The binder covered one face of a β-sheet in the target, a Wzt C-terminal domain-containing protein from a Rubrobacteraceae bacterium, along with the loops around that face. The surface mixed nonpolar and aromatic side chains with hydroxyl groups and positively charged arginines. The binder, an 84-residue minibinder, met it mainly with its own four-stranded sheet.

Target sequence, which may be one domain of the protein: MAGNEGMRSFYAGDTIRIALEFESEAEVGRGIAIFYHENDPYWSLTFIGDAEPIAGEARYRMQLSAYITDNLPAGEYQFSYMRGERYGSQHDGLELAFDRVPDIRVVVTGEGSGVATKPTVAPRVLGWDWE

Starting binder sequence: SAMDLLKAILQYELGVEPIVSIAGDYFVFQFSVPNEKADETVKKLKETIKYVEENVKAVQIEDYLIDVDQRPDMTNIWFFAKLG

Folding the sequences together gives this model.
Amino acid sequence: MAGNEGMRSFYAGDTIRIALEFESEAEVGRGIAIFYHENDPYWSLTFIGDAEPIAGEARYRMQLSAYITDNLPAGEYQFSYMRGERYGSQHDGLELAFDRVPDIRVVVTGEGSGVATKPTVAPRVLGWDWE
Amino acid sequence: SAMDLLKAILQYELGVEPIVSIAGDYFVFQFSVPNEKADETVKKLKETIKYVEENVKAVQIEDYLIDVDQRPDMTNIWFFAKLG
């Protein structure tokens, strides 16, 4: 078996689901996870989920999900950071930064399920040379 | 739709080029600003959300979250909204 357990490919129109278990001394409400595009952090896959306690107050399970829209550029999106809402906080209280995140990667292919529209991806230089 | 109206209001008030998406039951409105504009923009976003909650009957925000990630070259801002 190849060492790509943390990498999986998807198409536009797919829903990505990732289950996590984690520990936290603080009670956790909701969490978000951000996967930045490998070449341009302007683009991201964005996940959200509710924390559910497991067998005690210090451990949690979270089901994260994200829908892949057809305007996301193709490429590898790398799990970059995760934050949690402290239970009972206000809605701008994503104060619990996770110490580290697993090395999970999502590859979005260039094939989409939607109708072609005006490009939303910024033009990028693919090469250059001195003249 | 309520999502389209909310997007239009936010885009107009903030003057940004957003990326919109869906995560779970949440509408996601995200954009980037220069680092020096981040605090001002977050303040304006919060004010606009309050305006929508108080004055825009077609949009019912049941719950929301804001995330901010300051990077060396820009700040990314996400608004997650669960709509009624």
């Amino acid at each position: 078996m190849a060492g790509n357990e943390g990498m999986r490919s998807f198409y536009a129109g797919d829903t990505i689901r990732i289950a996590l278990e984690f520990e936290s001394e603080a009670e956790v409400g909701r969490g978000i996870a951000i996967f930045y595009h490998e070449n341009d952090p302007y683009w991201s896959l964005t996940f959200i989920g509710d924390a559910e306690p497991i067998a005690g107050e210090a451990r949690y399970r979270m089901q994260l999900s994200a829908y892949i829209t057809d305007n996301l550029p193709a490429g590898e999106y790398q799990f970059s950071y995760m934050r949690g809402e402290r239970y009972g906080s206000q809605h701008d209280g994503l104060e619990l930064a996770f110490d580290r995140v697993p090395d999970i990667r999502v590859v979005v292919t260039g094939e989409g399920s939607g109708v072609a529209t005006k490009p939303t991806v910024a033009p990028r230089v693919l090469g250059w040379d001195w003249e | 739709s309520a999502m389209d109206l909310l997007k239009a209001i936010l885009q107009y008030e903030l003057g940004v080029e957003p990326i919109v998406s869906i995560a779970g039951d949440y509408f996601v409105f995200q954009f980037s600003v220069p680092n020096e504009k981040a605090d001002e923009t977050v303040k304006k976003l919060k004010e606009t959300i309050k305006y929508v909650e108080e004055n825009v009957k077609a949009v019912q925000i049941e719950d929301y979250l804001i995330d901010v990630d300051q990077r060396p070259d820009m700040t990314n801002i996400w608004f997650f909204a669960k709509l009624g």

All structures and binding effects described here were computed, and none was measured. Each candidate was made by substitution in the running best binder and then compared with it.

## Candidate 1: p.Met74Glu

Met74, on the binder's fourth strand, rested against target Pro41. Replacing it with glutamate was predicted to improve binding, and this candidate became the running best. Glu74 found no steady partner. Elsewhere, binder Ile22 and Leu65 gained contact with target Tyr67 and Ile48, respectively, while some polar links disappeared, including the salt bridge from binder Asp69 to target Arg83. These scattered changes did not clearly explain the gain.

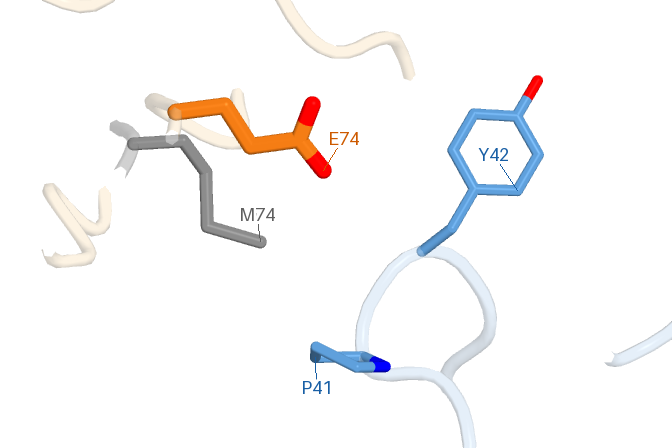
The p.Met74Glu substitution beside target Pro41 and Tyr42, with the old side chain gray, the new one orange and target residues blue. These views use one predicted model apiece and draw its polar contacts as dashes; some don't hold up in repeat predictions, and the text doesn't count them.

## Candidate 2: p.Ser21Thr

On the binder's first strand, Ser21 only grazed target Thr46 and Thr69. Threonine was predicted to improve binding and was carried forward. It also brushed target Asn71 and Leu72, while binder Ile22 reached target Thr69 and binder Glu74 formed a salt bridge with target Lys118. Threonine's β-branched side chain favors extended backbones, so it may have steadied the strand.

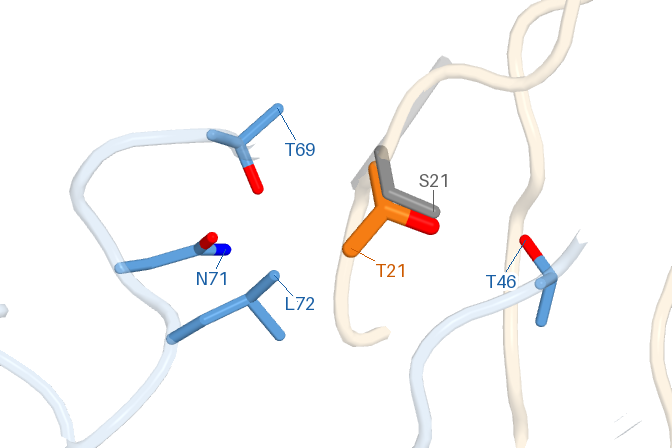
The p.Ser21Thr substitution near target Thr46, Thr69, Asn71 and Leu72.

## Candidate 3: p.Asp69Lys

Asp69, on the binder's third strand, hydrogen-bonded to target Tyr36 and lay against target Tyr81. The charge reversal was predicted to impair binding and was discarded. Lysine still touched Tyr81, but it lost the hydrogen bond and brought a positive charge close to target Arg83. Repulsion and the missing bond probably both contributed.

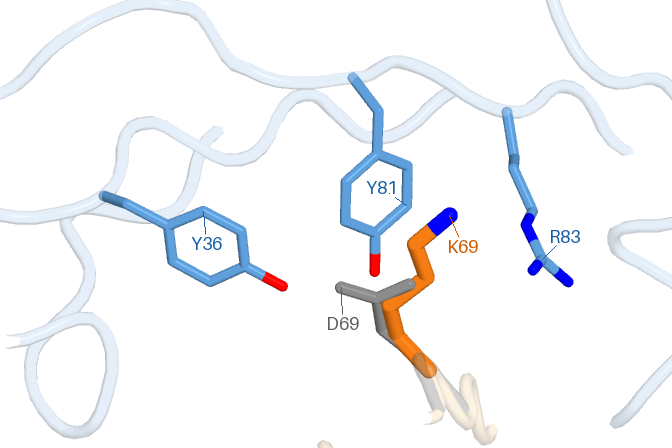
The p.Asp69Lys substitution with target Tyr36, Tyr81 and Arg83.

## Candidate 4: p.Trp78Tyr

From the binder's fourth strand, Trp78 spread across target Ile34, Tyr36, Thr46 and Tyr81 and hydrogen-bonded to target Ser44. With tyrosine, predicted binding was about the same, so tryptophan stayed. The smaller ring kept Ile34, Thr46 and the Ser44 bond but no longer reached either target tyrosine. An aromatic ring bearing a polar group apparently met the main needs of this site.

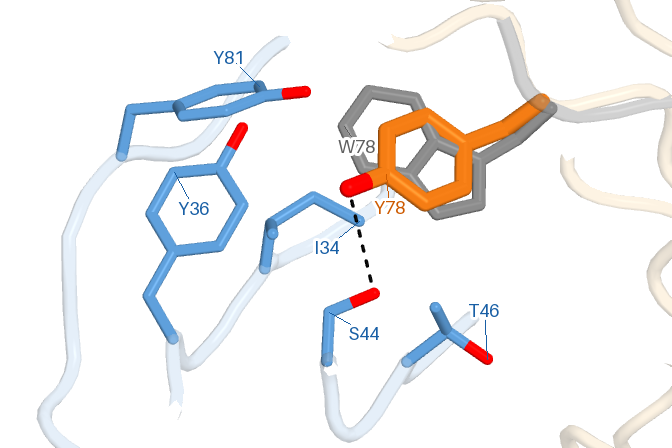
The p.Trp78Tyr substitution among target Ile34, Tyr36, Ser44, Thr46 and Tyr81.

## Candidate 5: p.Tyr64Ala/p.Arg71Phe/p.Phe80Arg

On the binder's third strand, Tyr64 contacted target His91, and Arg71 lay against target Tyr36 and Pro41. Phe80, on its fourth strand, covered target Ile32, Thr46 and Ile48. Together the substitutions were predicted to impair binding severely, and none was kept. The binder could not be placed on the target with confidence, leaving its new contacts unknown. Putting a charge on a largely nonpolar patch was one plausible cause, but the effects could not be separated.

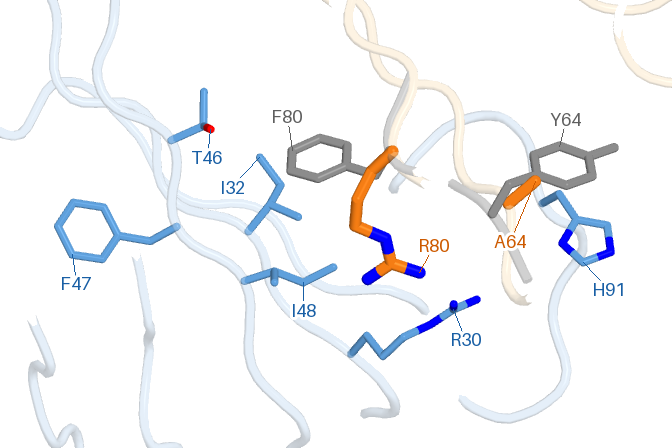
The p.Phe80Arg and p.Tyr64Ala substitutions laid onto the earlier design's pose, with target Arg30, Ile32, Thr46, Ile48 and His91.

## Candidate 6: p.Ile19Tyr/p.Ala23Leu/p.Asp63Glu

On the binder's first strand, Ile19 touched target Tyr42 and Trp43, and Ala23 sat against target Phe47 and Ile48. Asp63, on its third strand, formed a salt bridge with target Arg30. This combination was predicted to impair binding greatly and was dropped. No reliable arrangement of the complex emerged. Every side chain had grown, which suggested crowding without showing where.

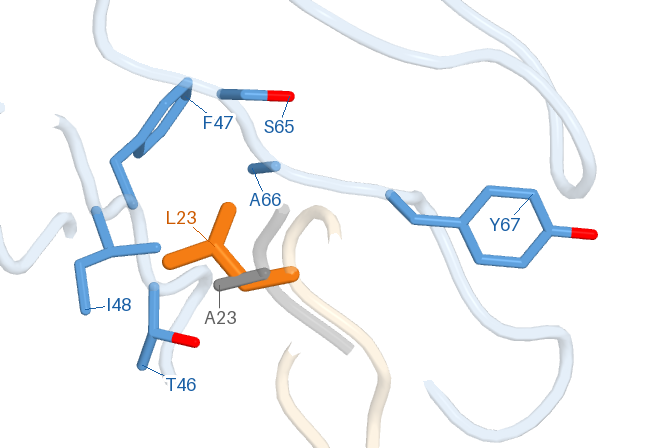
The p.Ala23Leu substitution near target Phe47, Ile48, Ala66 and Tyr67.

## Candidate 7: p.Val28Asn

Val28, on the binder's second strand, made only glancing contact with target Thr46. Asparagine was predicted to impair binding sharply, so valine remained. Asn28 had no steady target contact, and binder Trp78 and Arg71 lost their packing against target Thr46 and Tyr36, respectively. Asparagine is polar and a poorer strand former than valine, so it may have unsettled the sheet. A residue with little direct contact can still support those around it.

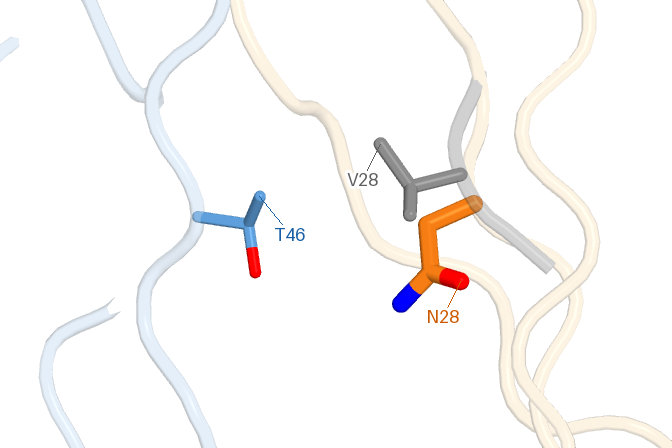
The p.Val28Asn substitution beside target Thr46.

## Candidate 8: p.Ile19Val/p.Leu65Met/p.Glu74Tyr

Binder Ile19 lay against target Tyr42 and Trp43, binder Leu65 on the third strand touched target Arg30 and Leu94, and binder Glu74 paired with target Lys118. Predicted to impair binding, the set was not adopted. Val19 and Met65 kept the earlier partners, and Met65 added target Ile48, which binder Phe80 lost. Tyr74 traded the salt bridge for hydrogen bonds to the backbone of target Pro41 and Tyr42. That trade or competition for Ile48 might have been costly, but neither was isolated.

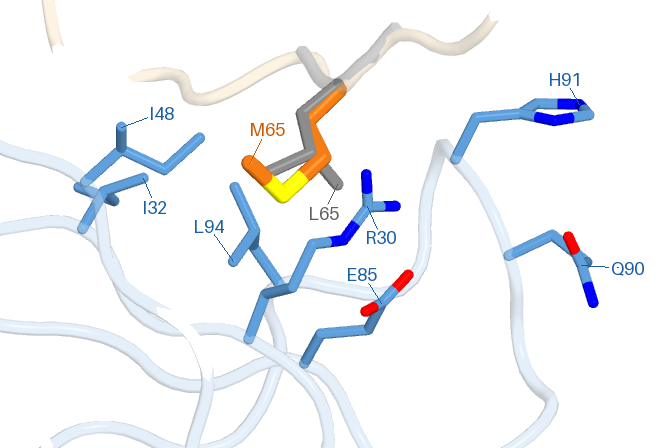
The p.Leu65Met substitution among target Arg30, Ile32, Ile48, His91 and Leu94.

## Candidate 9: p.Ile19Val

Here binder Ile19, next to target Tyr42 and Trp43, was shortened on its own. Binding was predicted to be essentially unchanged, and isoleucine was retained. Valine reached both aromatic residues, so the extra carbon seemed dispensable. This pointed to the other substitutions, or their combination with valine, as the source of the previous candidate's loss.

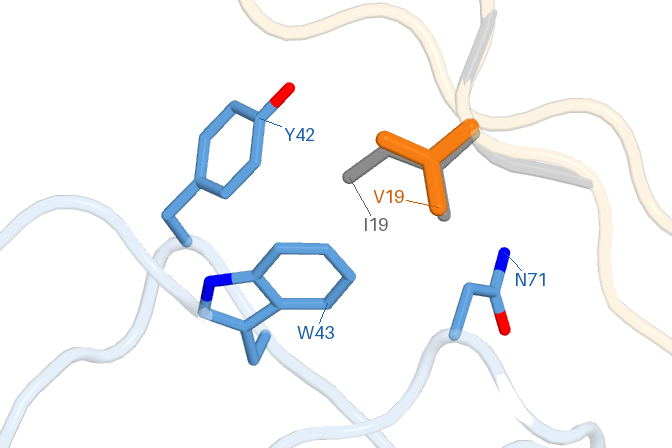
The p.Ile19Val substitution with target Tyr42, Trp43 and Asn71.

## Candidate 10: p.Asp67Glu

Asp67, on the binder's third strand, touched target Ile32, Tyr81 and Leu94, hydrogen-bonded to that tyrosine and formed a salt bridge with target Arg83. Glutamate made little difference to predicted binding, and the running best stood. It preserved both polar links, although the Leu94 contact and the bond from binder Val68's backbone to Arg83 were lost. The site appeared to accept a carboxylate at either length.

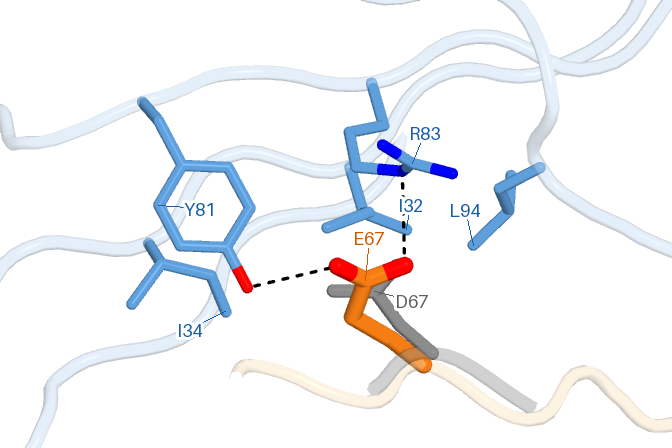
The p.Asp67Glu substitution among target Ile32, Tyr81, Arg83 and Leu94.

## Candidate 11: p.Arg71Phe/p.Glu74Gly/p.Phe80Gln

Binder Arg71 leaned on target Tyr36 and Pro41, binder Glu74 paired with target Lys118, and binder Phe80 covered target Ile32, Thr46 and Ile48. Changing all three was predicted to impair binding severely, and the candidate was set aside. Its position on the target was too uncertain to assign contacts. As in candidate 5, Arg71 had been replaced and Phe80 made polar, hinting that one or both mattered, though glycine could also have loosened the fourth strand.

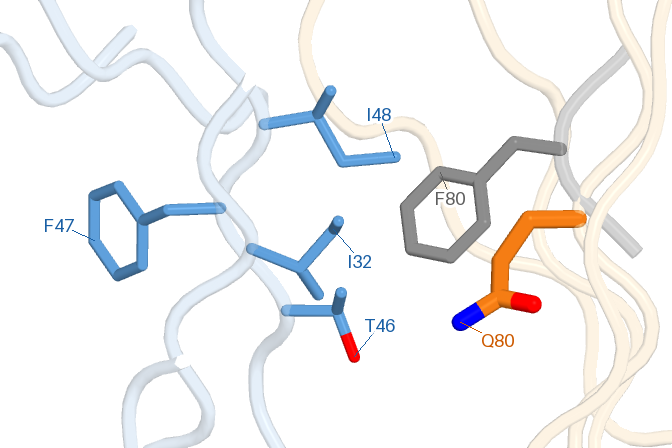
The p.Phe80Gln substitution with target Ile32, Thr46, Phe47 and Ile48.

## Candidate 12: p.Gly24Ala/p.Ser32Thr/p.Glu74Met

Gly24, in a binder loop, shared a backbone hydrogen bond with target Ser65. Ser32, on the binder's second strand, touched target Tyr42, and binder Glu74 paired with target Lys118. The three substitutions were together predicted to improve binding, giving a new running best. Ala24 and Thr32 kept their predecessors' contacts, the restored Met74 returned to target Pro41, and binder Val28 settled against target Thr46. Alanine may have stiffened the loop and threonine the strand, but no single substitution could be credited.

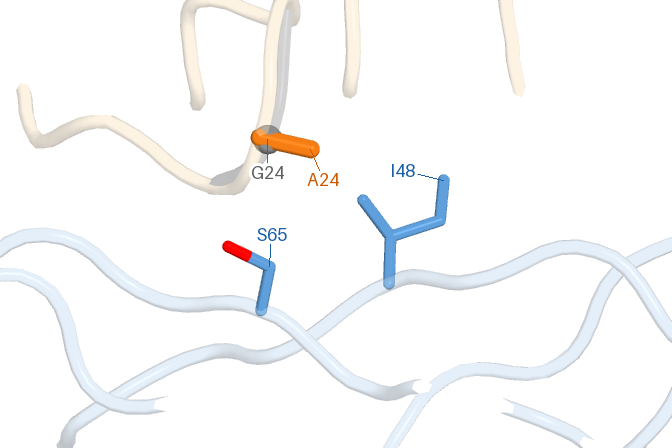
The p.Gly24Ala substitution near target Ile48 and Ser65.

## Candidate 13: p.Ile22Lys/p.Gln30Glu/p.Asp69Ile

Ile22, on the binder's first strand, bonded backbone to backbone with target Tyr67 and lay against it and target Thr69. Gln30, on the binder's second strand, hydrogen-bonded to the backbone of target Tyr42, while binder Asp69 engaged target Tyr36 and Tyr81. The substitutions were predicted to impair binding greatly and were discarded. Lys22 kept the old contacts, Glu30 switched to target Ser44, and Ile69 touched Tyr81 without bonding to Tyr36. Binder Asn76 also lost its bond to the backbone of target Pro41. Disruption of this polar network was a plausible cause, consistent with candidate 3, though each substitution's share was unknown.

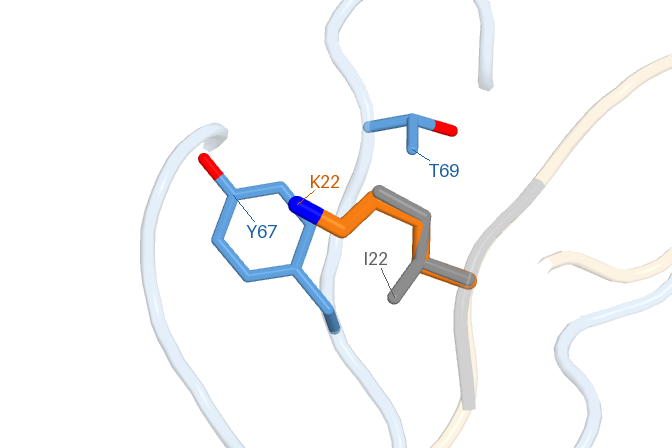
The p.Ile22Lys substitution beside target Tyr67 and Thr69.

## Candidate 14: p.Tyr26Arg

Tyr26, on the binder's second strand, hydrogen-bonded to target Arg30 and rested on target Ile48. Arginine was predicted to impair binding and was not kept. It still reached Ile48, but the hydrogen bond gave way to a close approach between two positive charges, the likely source of the penalty.

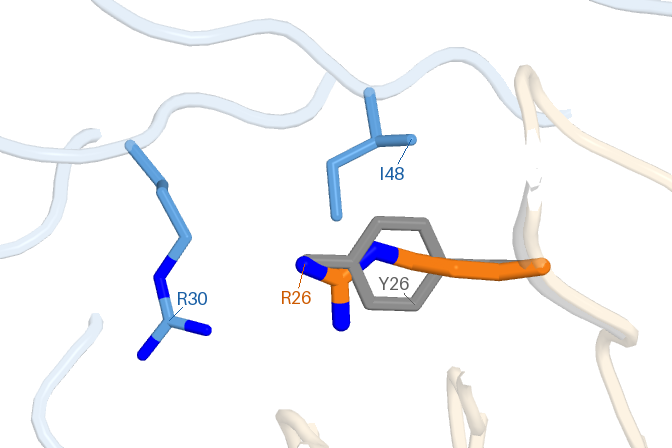
The p.Tyr26Arg substitution with target Arg30 and Ile48.

## Candidate 15: p.Ala23Met

Binder Ala23 fitted against target Phe47 and Ile48. Methionine here was predicted to impair binding sharply, so alanine stayed. The longer side chain met target Thr46 and Ala66 instead, and neighboring binder Ile22 lost both its backbone bond to target Tyr67 and its packing on target Tyr67 and Thr69. Extra bulk probably pried the paired strands apart, which could also have happened with leucine in candidate 6.

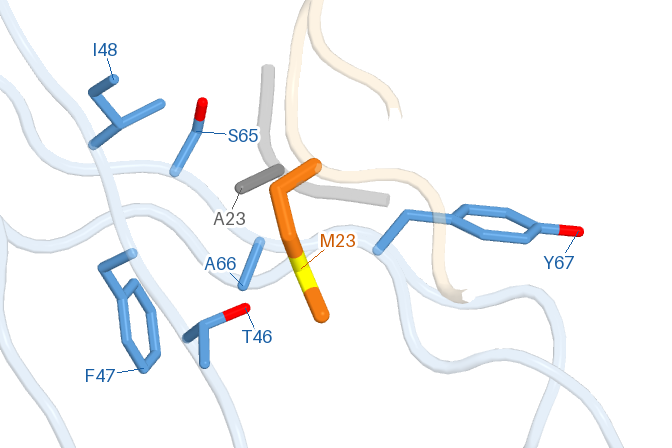
The p.Ala23Met substitution among target Thr46, Phe47, Ile48, Ala66 and Tyr67.

## Candidate 16: p.Tyr26His

Binder Tyr26, the partner of target Arg30 and Ile48, was this time replaced with histidine. Predicted binding held roughly level, and tyrosine remained. His26 kept the Ile48 contact but made no bond to Arg30. That bond therefore seemed dispensable, strengthening the inference that arginine's charge had been the trouble in candidate 14.

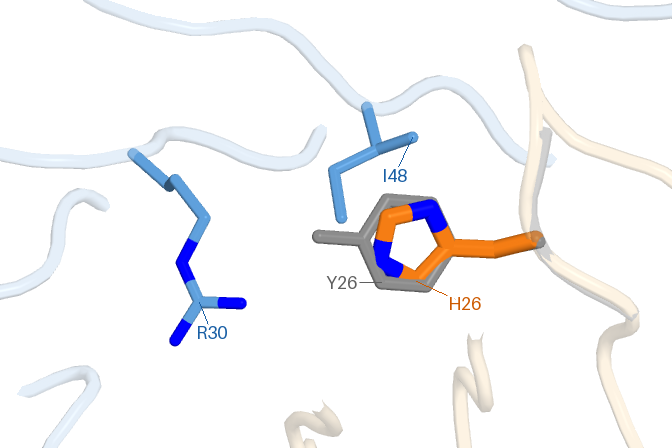
The p.Tyr26His substitution beside target Arg30 and Ile48.

## Candidate 17: p.Asp67Ile

Binder Asp67 lay against target Ile32, Tyr81 and Leu94, with polar links to target Tyr81 and Arg83. Isoleucine was predicted to impair binding and was rejected. It preserved the packing but lost the hydrogen bond and salt bridge. Since glutamate had kept both and been tolerated, the carboxylate was probably what counted.

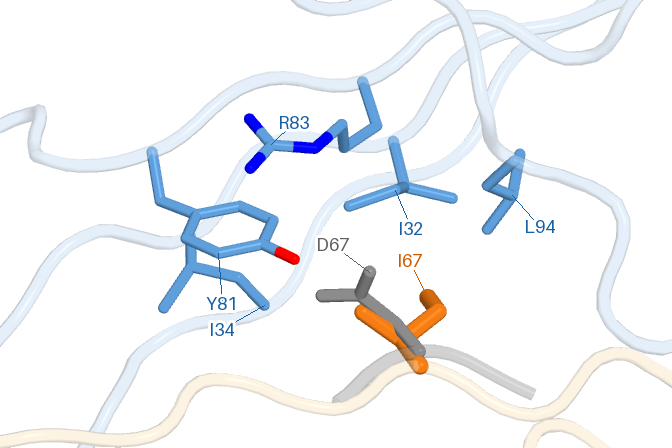
The p.Asp67Ile substitution with target Ile32, Tyr81, Arg83 and Leu94.

## The design and its target

The overall best was candidate 12, which differed from the start by p.Ser21Thr/p.Gly24Ala/p.Ser32Thr, position 74 having returned to methionine. Together these small additions were predicted to improve binding greatly over the starting design, and the interface was modelled with confidence.

Final binder sequence: SAMDLLKAILQYELGVEPIVTIAADYFVFQFTVPNEKADETVKKLKETIKYVEENVKAVQIEDYLIDVDQRPDMTNIWFFAKLG

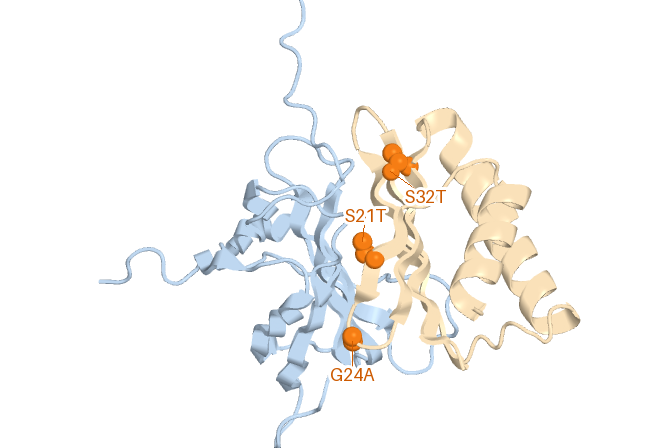
The whole final complex, with the target pale blue, the binder pale orange and the side chains that differ from the start shown as orange spheres.

The predictions favored a nonpolar center on the binder: tryptophan or tyrosine at 78 over target Ile34 and Thr46, valine at 28 and, on less direct evidence, phenylalanine at 80 over target Ile32 and Ile48. Beside this center they favored a carboxylate at binder position 67 for target Tyr81 and Arg83, and aspartate at 69 for target Tyr36. Tyrosine or histidine served at binder position 26, as did isoleucine or valine at 19.

Along the binder's first strand, they favored a small alanine at 23, which left binder Ile22 free to pair with the backbone of target Tyr67. Threonine at binder position 21 was preferred, as were alanine at 24 and threonine at 32 within the combination tried. The predictions argued against bulk at binder position 23, asparagine at 28, loss of the acid at 67, joint replacement of binder Arg71 and Phe80, and positive charge facing target Arg30 or Arg83.